Biochemist: What are we starting from?

Structural biologist: A 63-residue minibinder against the circadian clock protein KaiB from Persicimonas caeni. All structures and outcomes here are a model's predictions, not measurements.

Biochemist: Here is the target: MSVNVNSASDVSTSSKNLHVAGDTPAGTRPMNKPSDQTLQLRLYVAPNSRASTLARRNLETALDILQPHEADVEVVDVTEHPRRAARDGALVTPLLVRVQPEPRRKVGGTLEDQKSLLAVLSGLS

And the starting binder: MSEEKKKLIELLDKAFKQFERNGGEVDLDDEEEKILGRLAEKFPELYIEYLRRVEEYLEEVRQ

In silico complex, binder last:
Amino acid sequence: MSVNVNSASDVSTSSKNLHVAGDTPAGTRPMNKPSDQTLQLRLYVAPNSRASTLARRNLETALDILQPHEADVEVVDVTEHPRRAARDGALVTPLLVRVQPEPRRKVGGTLEDQKSLLAVLSGLS
Amino acid sequence: MSEEKKKLIELLDKAFKQFERNGGEVDLDDEEEKILGRLAEKFPELYIEYLRRVEEYLEEVRQ
């Protein structure tokens, strides 16, 4: 629900009237599909953090390799949104949370282990 | 002074000790994580201070 709230902008998915609860292509699926290729991620970061910068770059690289058909990736600054970070159990930063596919996964640190990261992003872990 | 604030400090302390001991992983059980999350929402300043401690530790280890 909150991921589809009136965020600063409608995503350019062009499905603006498709989902009443908001229009985030990765956060809301119209129905139960056999494919679990929808990827919903949140990366919690700290400002001026070298570890957070590395995690962002490593995540971007992994997504370029994976080329997911549908992905919702949100980078959240914990100092600007501490309650969101707390709600997601961000006890370290950087922290990657895979909200979908289920089950939820958390990966802390700089995400430097590319093979493990790709396994998480592809749903194999 | 509040009991909730004291509980949050206790859980954050536990989390930080695990973070140090486990090479950057925190292993609270599901119930502890839920309680911590709810209390951190109520007292975000304590939670942000905790995250700063985590960042300071990471900076120190990298040196």
């Amino acid at each position: 629900m909150s991921v589809n709230v009136n965020s600063a902008s409608d995503v350019s998915t062009s499905s603006k009237n498709l989902h009443v609860a908001g229009d985030t292509p990765a956060g809301t699926r119209p129905m139960n599909k056999p494919s679990d290729q929808t990827l919903q991620l949140r990366l919690y970061v700290a400002p001026n953090s070298r570890a957070s910068t590395l995690a962002r770059r490593n995540l971007e690289t992994a997504l370029d390799i994976l080329q997911p058909h549908e992905a919702d990736v949100e980078v959240v600054d914990v100092t600007e949104h501490p309650r969101r970070a707390a709600r997601d159990g961000a006890l370290v930063t950087p922290l990657l949370v895979r909200v979908q596919p289920e089950p939820r996964r958390k990966v802390g640190g700089t995400l430097e282990d590319q093979k493990s990261l790709l396994a998480v992003l592809s749903g194999l872990s | 002074m509040s009991e909730e604030k004291k509980k949050l400090i206790e859980l954050l302390d536990k989390a930080f000790k695990q973070f140090e001991r486990n090479g950057g992983e925190v292993d609270l059980d599901d119930e502890e994580e839920k309680i911590l999350g709810r209390l951190a929402e109520k007292f975000p300043e304590l939670y942000i201070e905790y995250l700063r401690r985590v960042e300071e530790y990471l900076e120190e280890v990298r040196q």

How does it sit?

Structural biologist: Binder F19, V26, L28, L36 and Y50 gather around target loop residues L91 and V92. The binder's third helix runs past target P82, V78 and S49, while its second forms salt bridges, E33 to target K106 and E41 to target R87. This is our first template, the best design so far, against which mutations are judged.

Biochemist: The first trial combines E33L, L36K and L58I. Is it predicted to outperform the template?

Structural biologist: No, it falls far short, and no reliable pose emerges. The mutations remove the bridge to target K106 and put a charge where leucine touched target L91. Either might hurt, but their effects can't be separated.

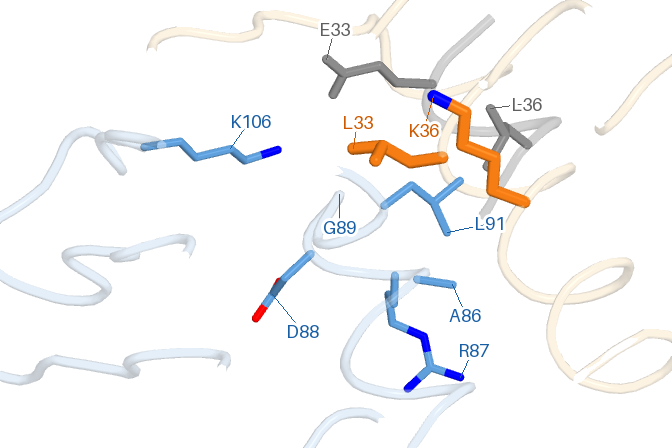
E33L and L36K near target L91 and K106, with old side chains gray, new ones orange and target residues blue. Here and below, any dashes link polar atoms that lie close in one sampled model; the description keeps to bonds found in a majority of the models.

Biochemist: Would I48V with Y50F make predicted binding worse or better?

Structural biologist: Worse, again with an uncertain pose. Binder I48 rested on target P82, and Y50 hydrogen-bonded to the backbone of target L91. Phenylalanine lacks that hydroxyl, though this trial alone can't assign blame.

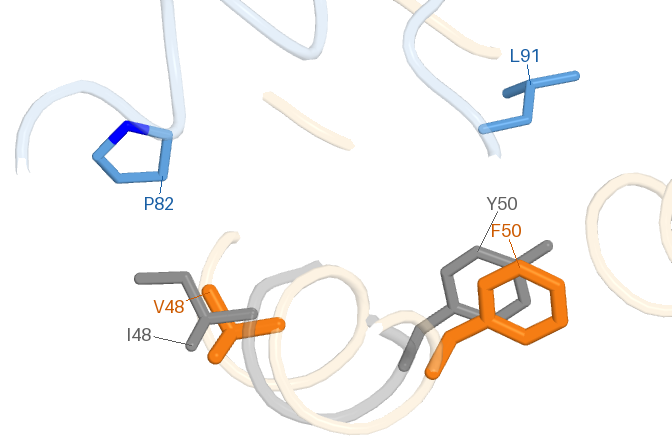
I48V and Y50F with target P82 and L91.

Biochemist: Is L51I a predicted improvement?

Structural biologist: No, roughly equal, so the template stays. Either side chain covers target V78. Binder Y47 loses its hydrogen bonds to the backbone of target A85 and A86, at no evident net cost.

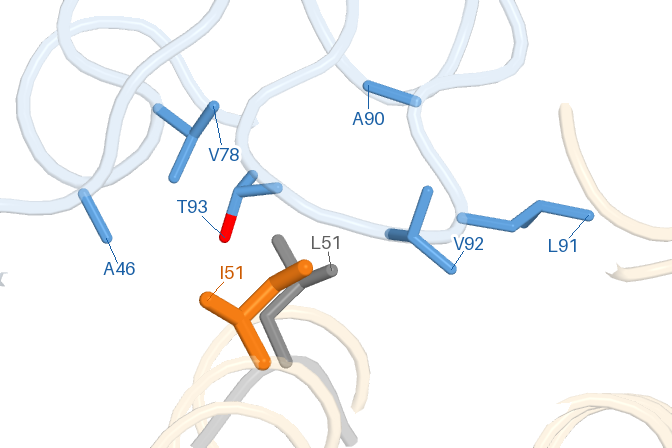
L51I beside target V78 and L91.

Biochemist: Is expected binding diminished by F19I, E33Q and E55Q together?

Structural biologist: No, it is greatly enhanced, and this becomes the template. Binder I19 keeps phenylalanine's contact with target V92. Q33 gives up the bridge to target K106, and Q55 only brushes target A46 through S49, where glutamate hydrogen-bonded to S49 and T93. These thinner contacts don't explain the gain.

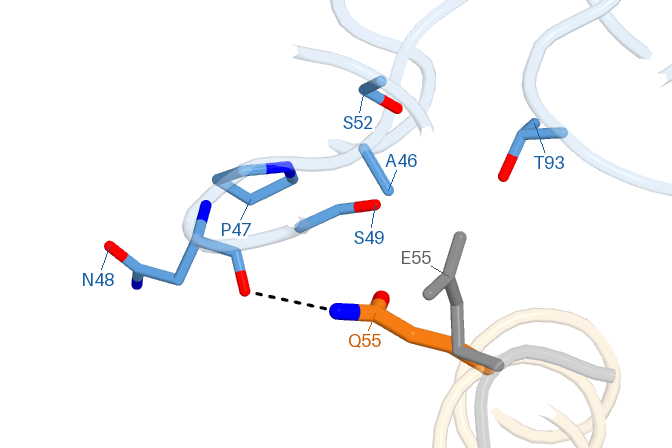
E55Q near target A46, S49 and T93.

Biochemist: Does Y50W beat the new template in the predictions?

Structural biologist: No, it does far worse. Tryptophan still lies against target L91 but loses the backbone hydrogen bond, and binder I19 leaves target V92. Tyrosine's size and hydroxyl both seem to suit this spot.

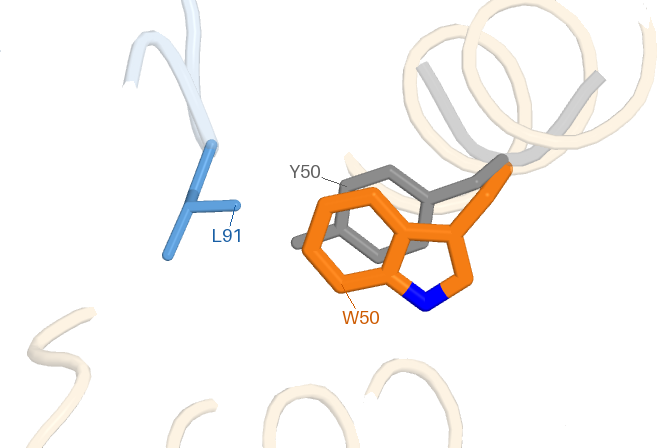
Y50W against target L91.

Biochemist: What would I48S do to modelled binding?

Structural biologist: Make it much worse. Isoleucine covers target P82, whereas serine hardly reaches it. A small polar group is presumably a poor partner for proline's nonpolar ring.

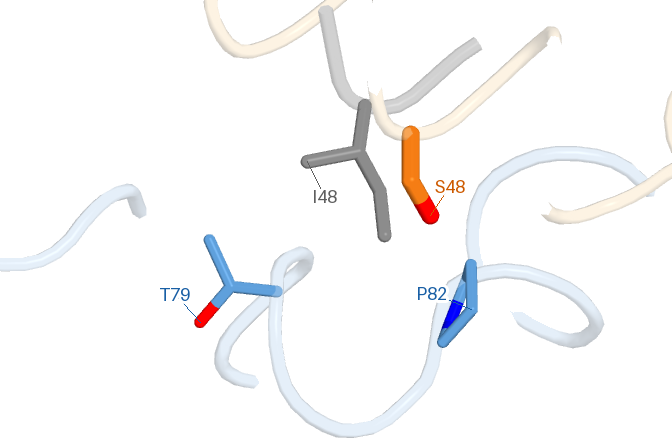
I48S near target T79 and P82.

Biochemist: Is I48V alone a predicted step forward?

Structural biologist: Yes, and it joins the template. Valine keeps the nonpolar contact with target P82, though the contacts don't show why it beats isoleucine. That casts suspicion on Y50F in the earlier pair, albeit on a different template.

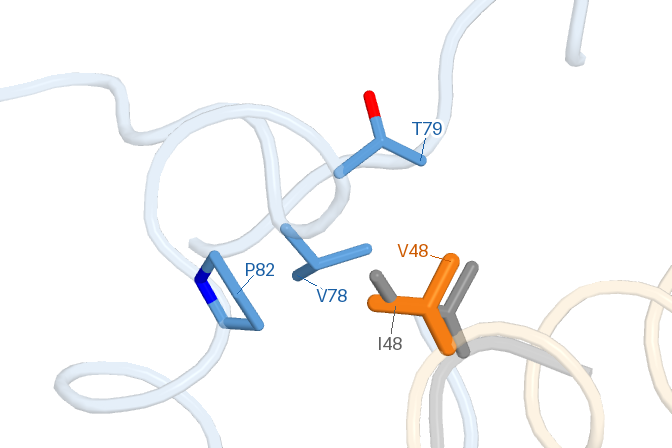
I48V beside target V78, T79 and P82.

Biochemist: Does L58K weaken predicted binding?

Structural biologist: Yes, sharply. Both side chains only graze target V92, but with lysine, binder R62 sits near the likewise positive target R50, and binder Y47 loses its bond to target A86. More positive charge may be unwelcome here.

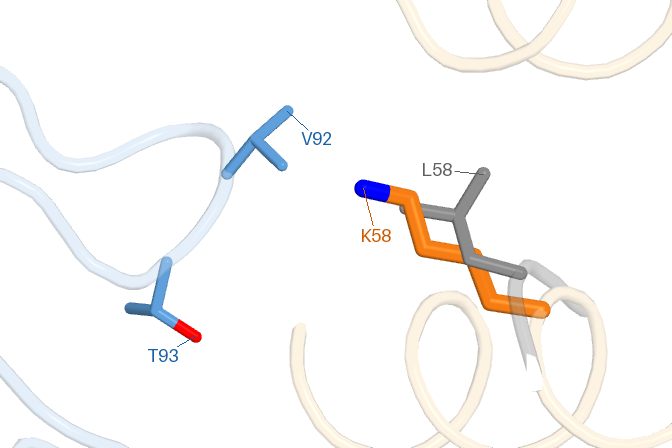
L58K near target V92 and T93.

Biochemist: Is E41D expected to outperform the template?

Structural biologist: No, it underperforms badly. Glutamate bridges to target R87 and makes a backbone hydrogen bond with target R83. Aspartate bridges to R83 instead and loses both interactions, suggesting that reach matters as well as charge.

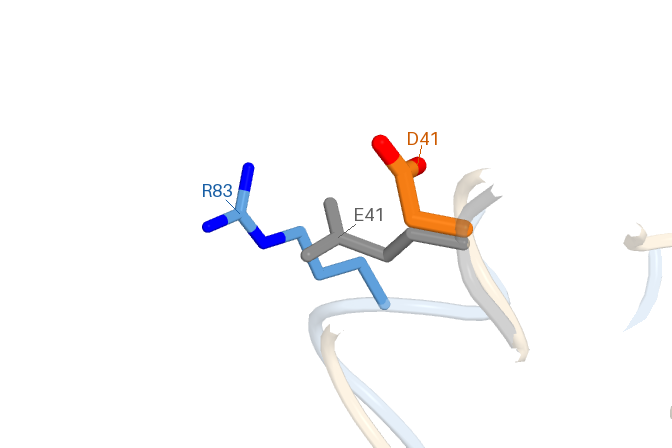
E41D by target R83, with the old binder laid onto the new pose.

Biochemist: Would V26H help or hurt the prediction?

Structural biologist: Neither, so valine stays. Histidine leans on target L91 just as valine does, so this binder loop position appears to have some latitude.

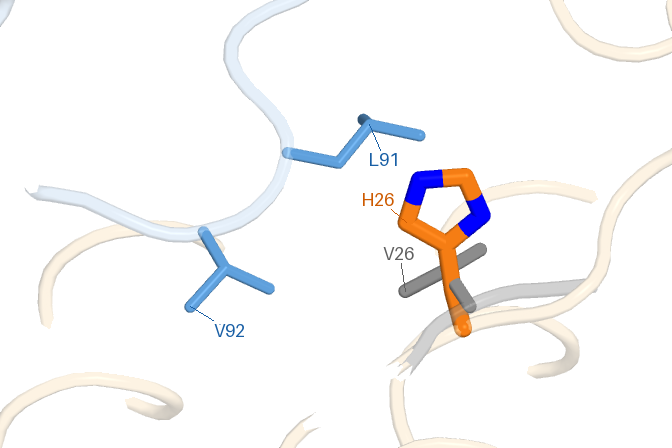
V26H near target L91 and V92.

Biochemist: Is L51Y a computed improvement?

Structural biologist: No, a large step backward. Tyrosine keeps leucine's contacts with target V78 and L91, adds A85, A90 and T93, and hydrogen-bonds to A90's backbone. But binder Y47 loses its bonds to target A85 and A86. L51I lost those harmlessly, so crowding by the larger ring may be the trouble.

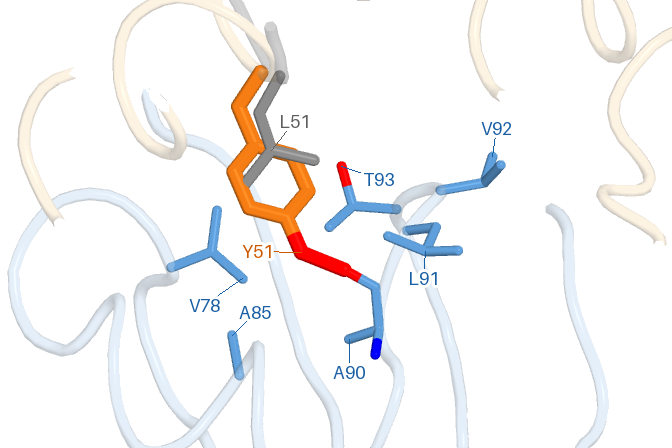
L51Y among target V78, A85, A90, L91 and T93.

Biochemist: Is modelled binding diminished with Q55I?

Structural biologist: Yes, greatly. Isoleucine settles on target A46, where glutamine skimmed A46 through S49. Binder E59 gains a hydrogen bond to target S49, but binder P44 leaves target P82. This fairly polar loop may prefer a polar neighbor.

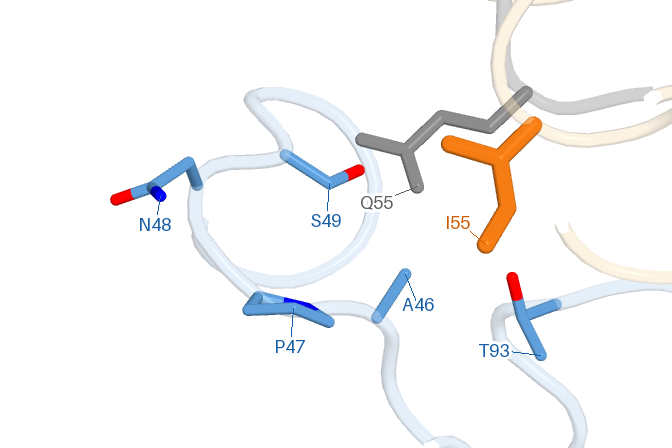
Q55I beside the target loop from A46 to S49.

Biochemist: Does the reversion Q55E come out ahead in the predictions?

Structural biologist: No, behind, even though glutamate hydrogen-bonds to target S49. A neutral amide seems preferable, perhaps because a charge is costly to shield from water. So E55Q probably contributed to the earlier triple mutation's gain.

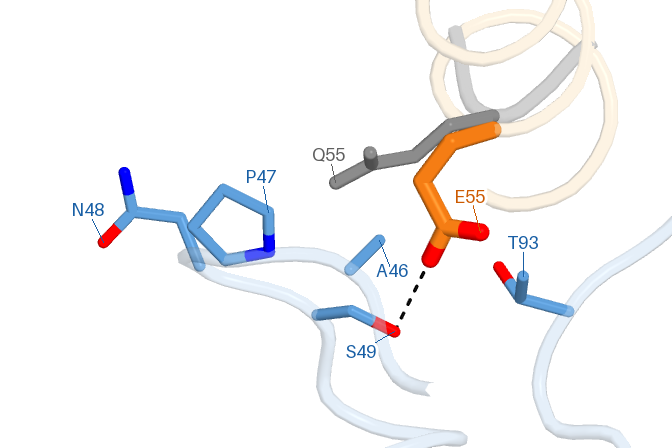
Q55E near target N48, S49 and T93.

Biochemist: Would I19M, L36M and E59R together raise or lower expected binding?

Structural biologist: Lower it a lot. Binder M19 loosens the contact with target V92, M36 still meets target L91, and R59 loses glutamate's light touch on target N48 and S49. Binder P44 also leaves target P82. No single mutation can be blamed.

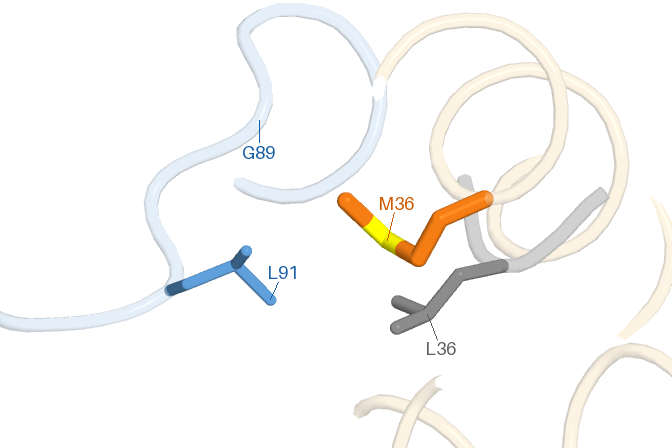
L36M beside target G89 and L91.

Biochemist: Is G37A with A40V a predicted improvement?

Structural biologist: Yes, and both enter the template. Each position scarcely touched target A86; now V40 presses against it and A37 also grazes target R87. Binder L28 gains contact with target L91 and E41 a bridge to target R83, though E41's packing on target R87 and Y47's bond to target A85 go. Filling a gap may help, as may replacing a helical glycine, but the credit is shared.

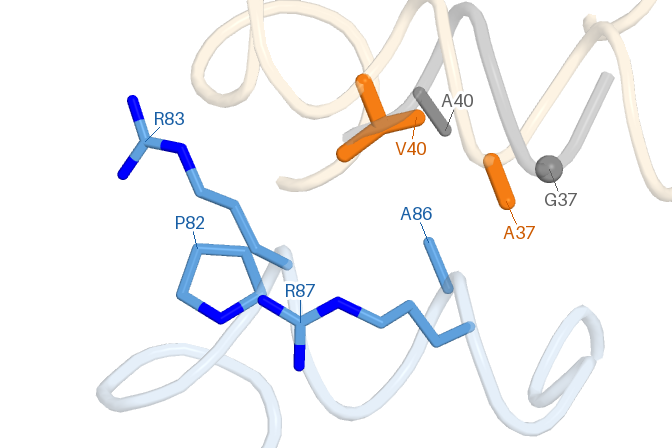
G37A and A40V facing target R83, A86 and R87.

Biochemist: Does E59T reduce computed binding?

Structural biologist: Yes, substantially. Glutamate lightly touches target N48, S49 and R50, while threonine makes no lasting contact. Losing a negative charge near R50 is a plausible cause, and E59R removed that charge too.

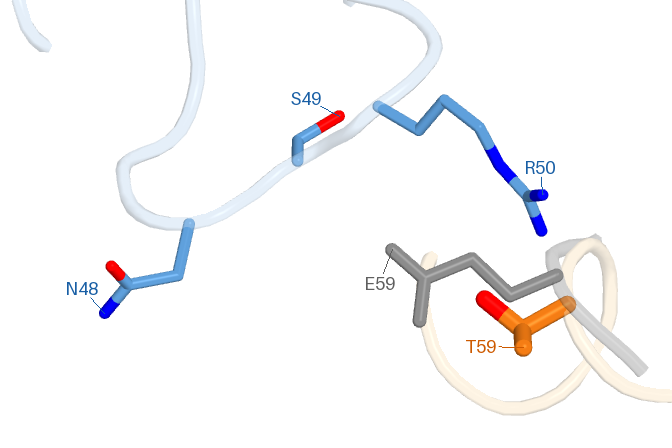
E59T near target N48, S49 and R50.

Biochemist: Is A15Y predicted to outperform the template?

Structural biologist: Yes, so it is kept. Alanine had no stable contact, while tyrosine reaches from the first helix to target L91. Binder L36 leaves L91, but binder L28 and Q33 gain target G89, and Q33 bonds to the backbone of target R87. The ring probably helps enclose the leucine.

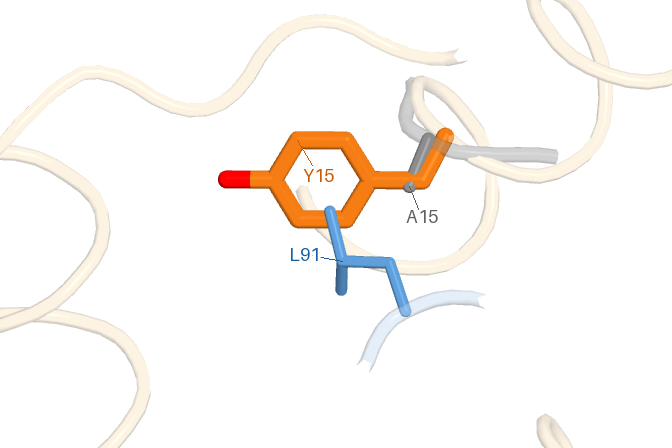
A15Y with target L91.

Biochemist: Which design is best overall?

Structural biologist: That last one, carrying A15Y, F19I, E33Q, G37A, A40V, I48V and E55Q. It is predicted to bind far better than the start, with a confidently modelled interface.

Its sequence is: MSEEKKKLIELLDKYFKQIERNGGEVDLDDEEQKILARLVEKFPELYVEYLRRVQEYLEEVRQ

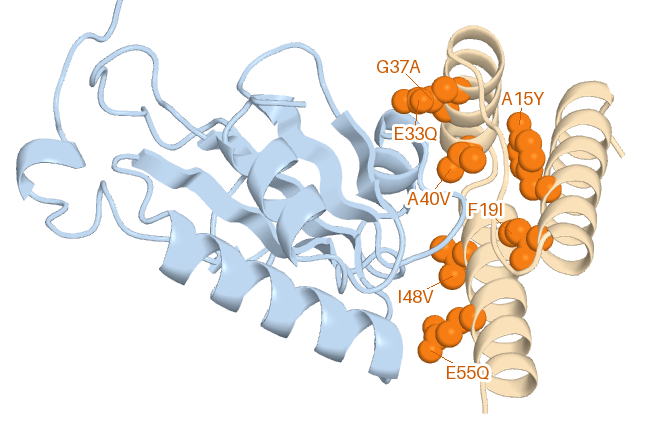
The final complex, with the target pale blue, the binder pale orange and side chains that differ from the start as orange spheres.

Biochemist: So what does this target want from a binder?

Structural biologist: The predictions favor nonpolar cover for target L91 and V92, from binder Y15, I19, V26, L28, L51 and V54, with binder Y47 and Y50 hydrogen-bonding to the target's backbone. They favor compact nonpolar side chains along the target's helix: binder V48 on P82, V40 on A86 and A37 on R87. Binder position 41 does best with glutamate, which reaches target R83 and R87. Position 55 prefers neutral glutamine by target P47 and N48, and 59 glutamate near target R50.

They disfavor tryptophan and probably phenylalanine at binder position 50, tyrosine at 51, serine at 48, lysine at 58 and a shorter acid at 41. Extra contacts alone don't ensure better predicted binding, especially when they come at the expense of a neighbor's.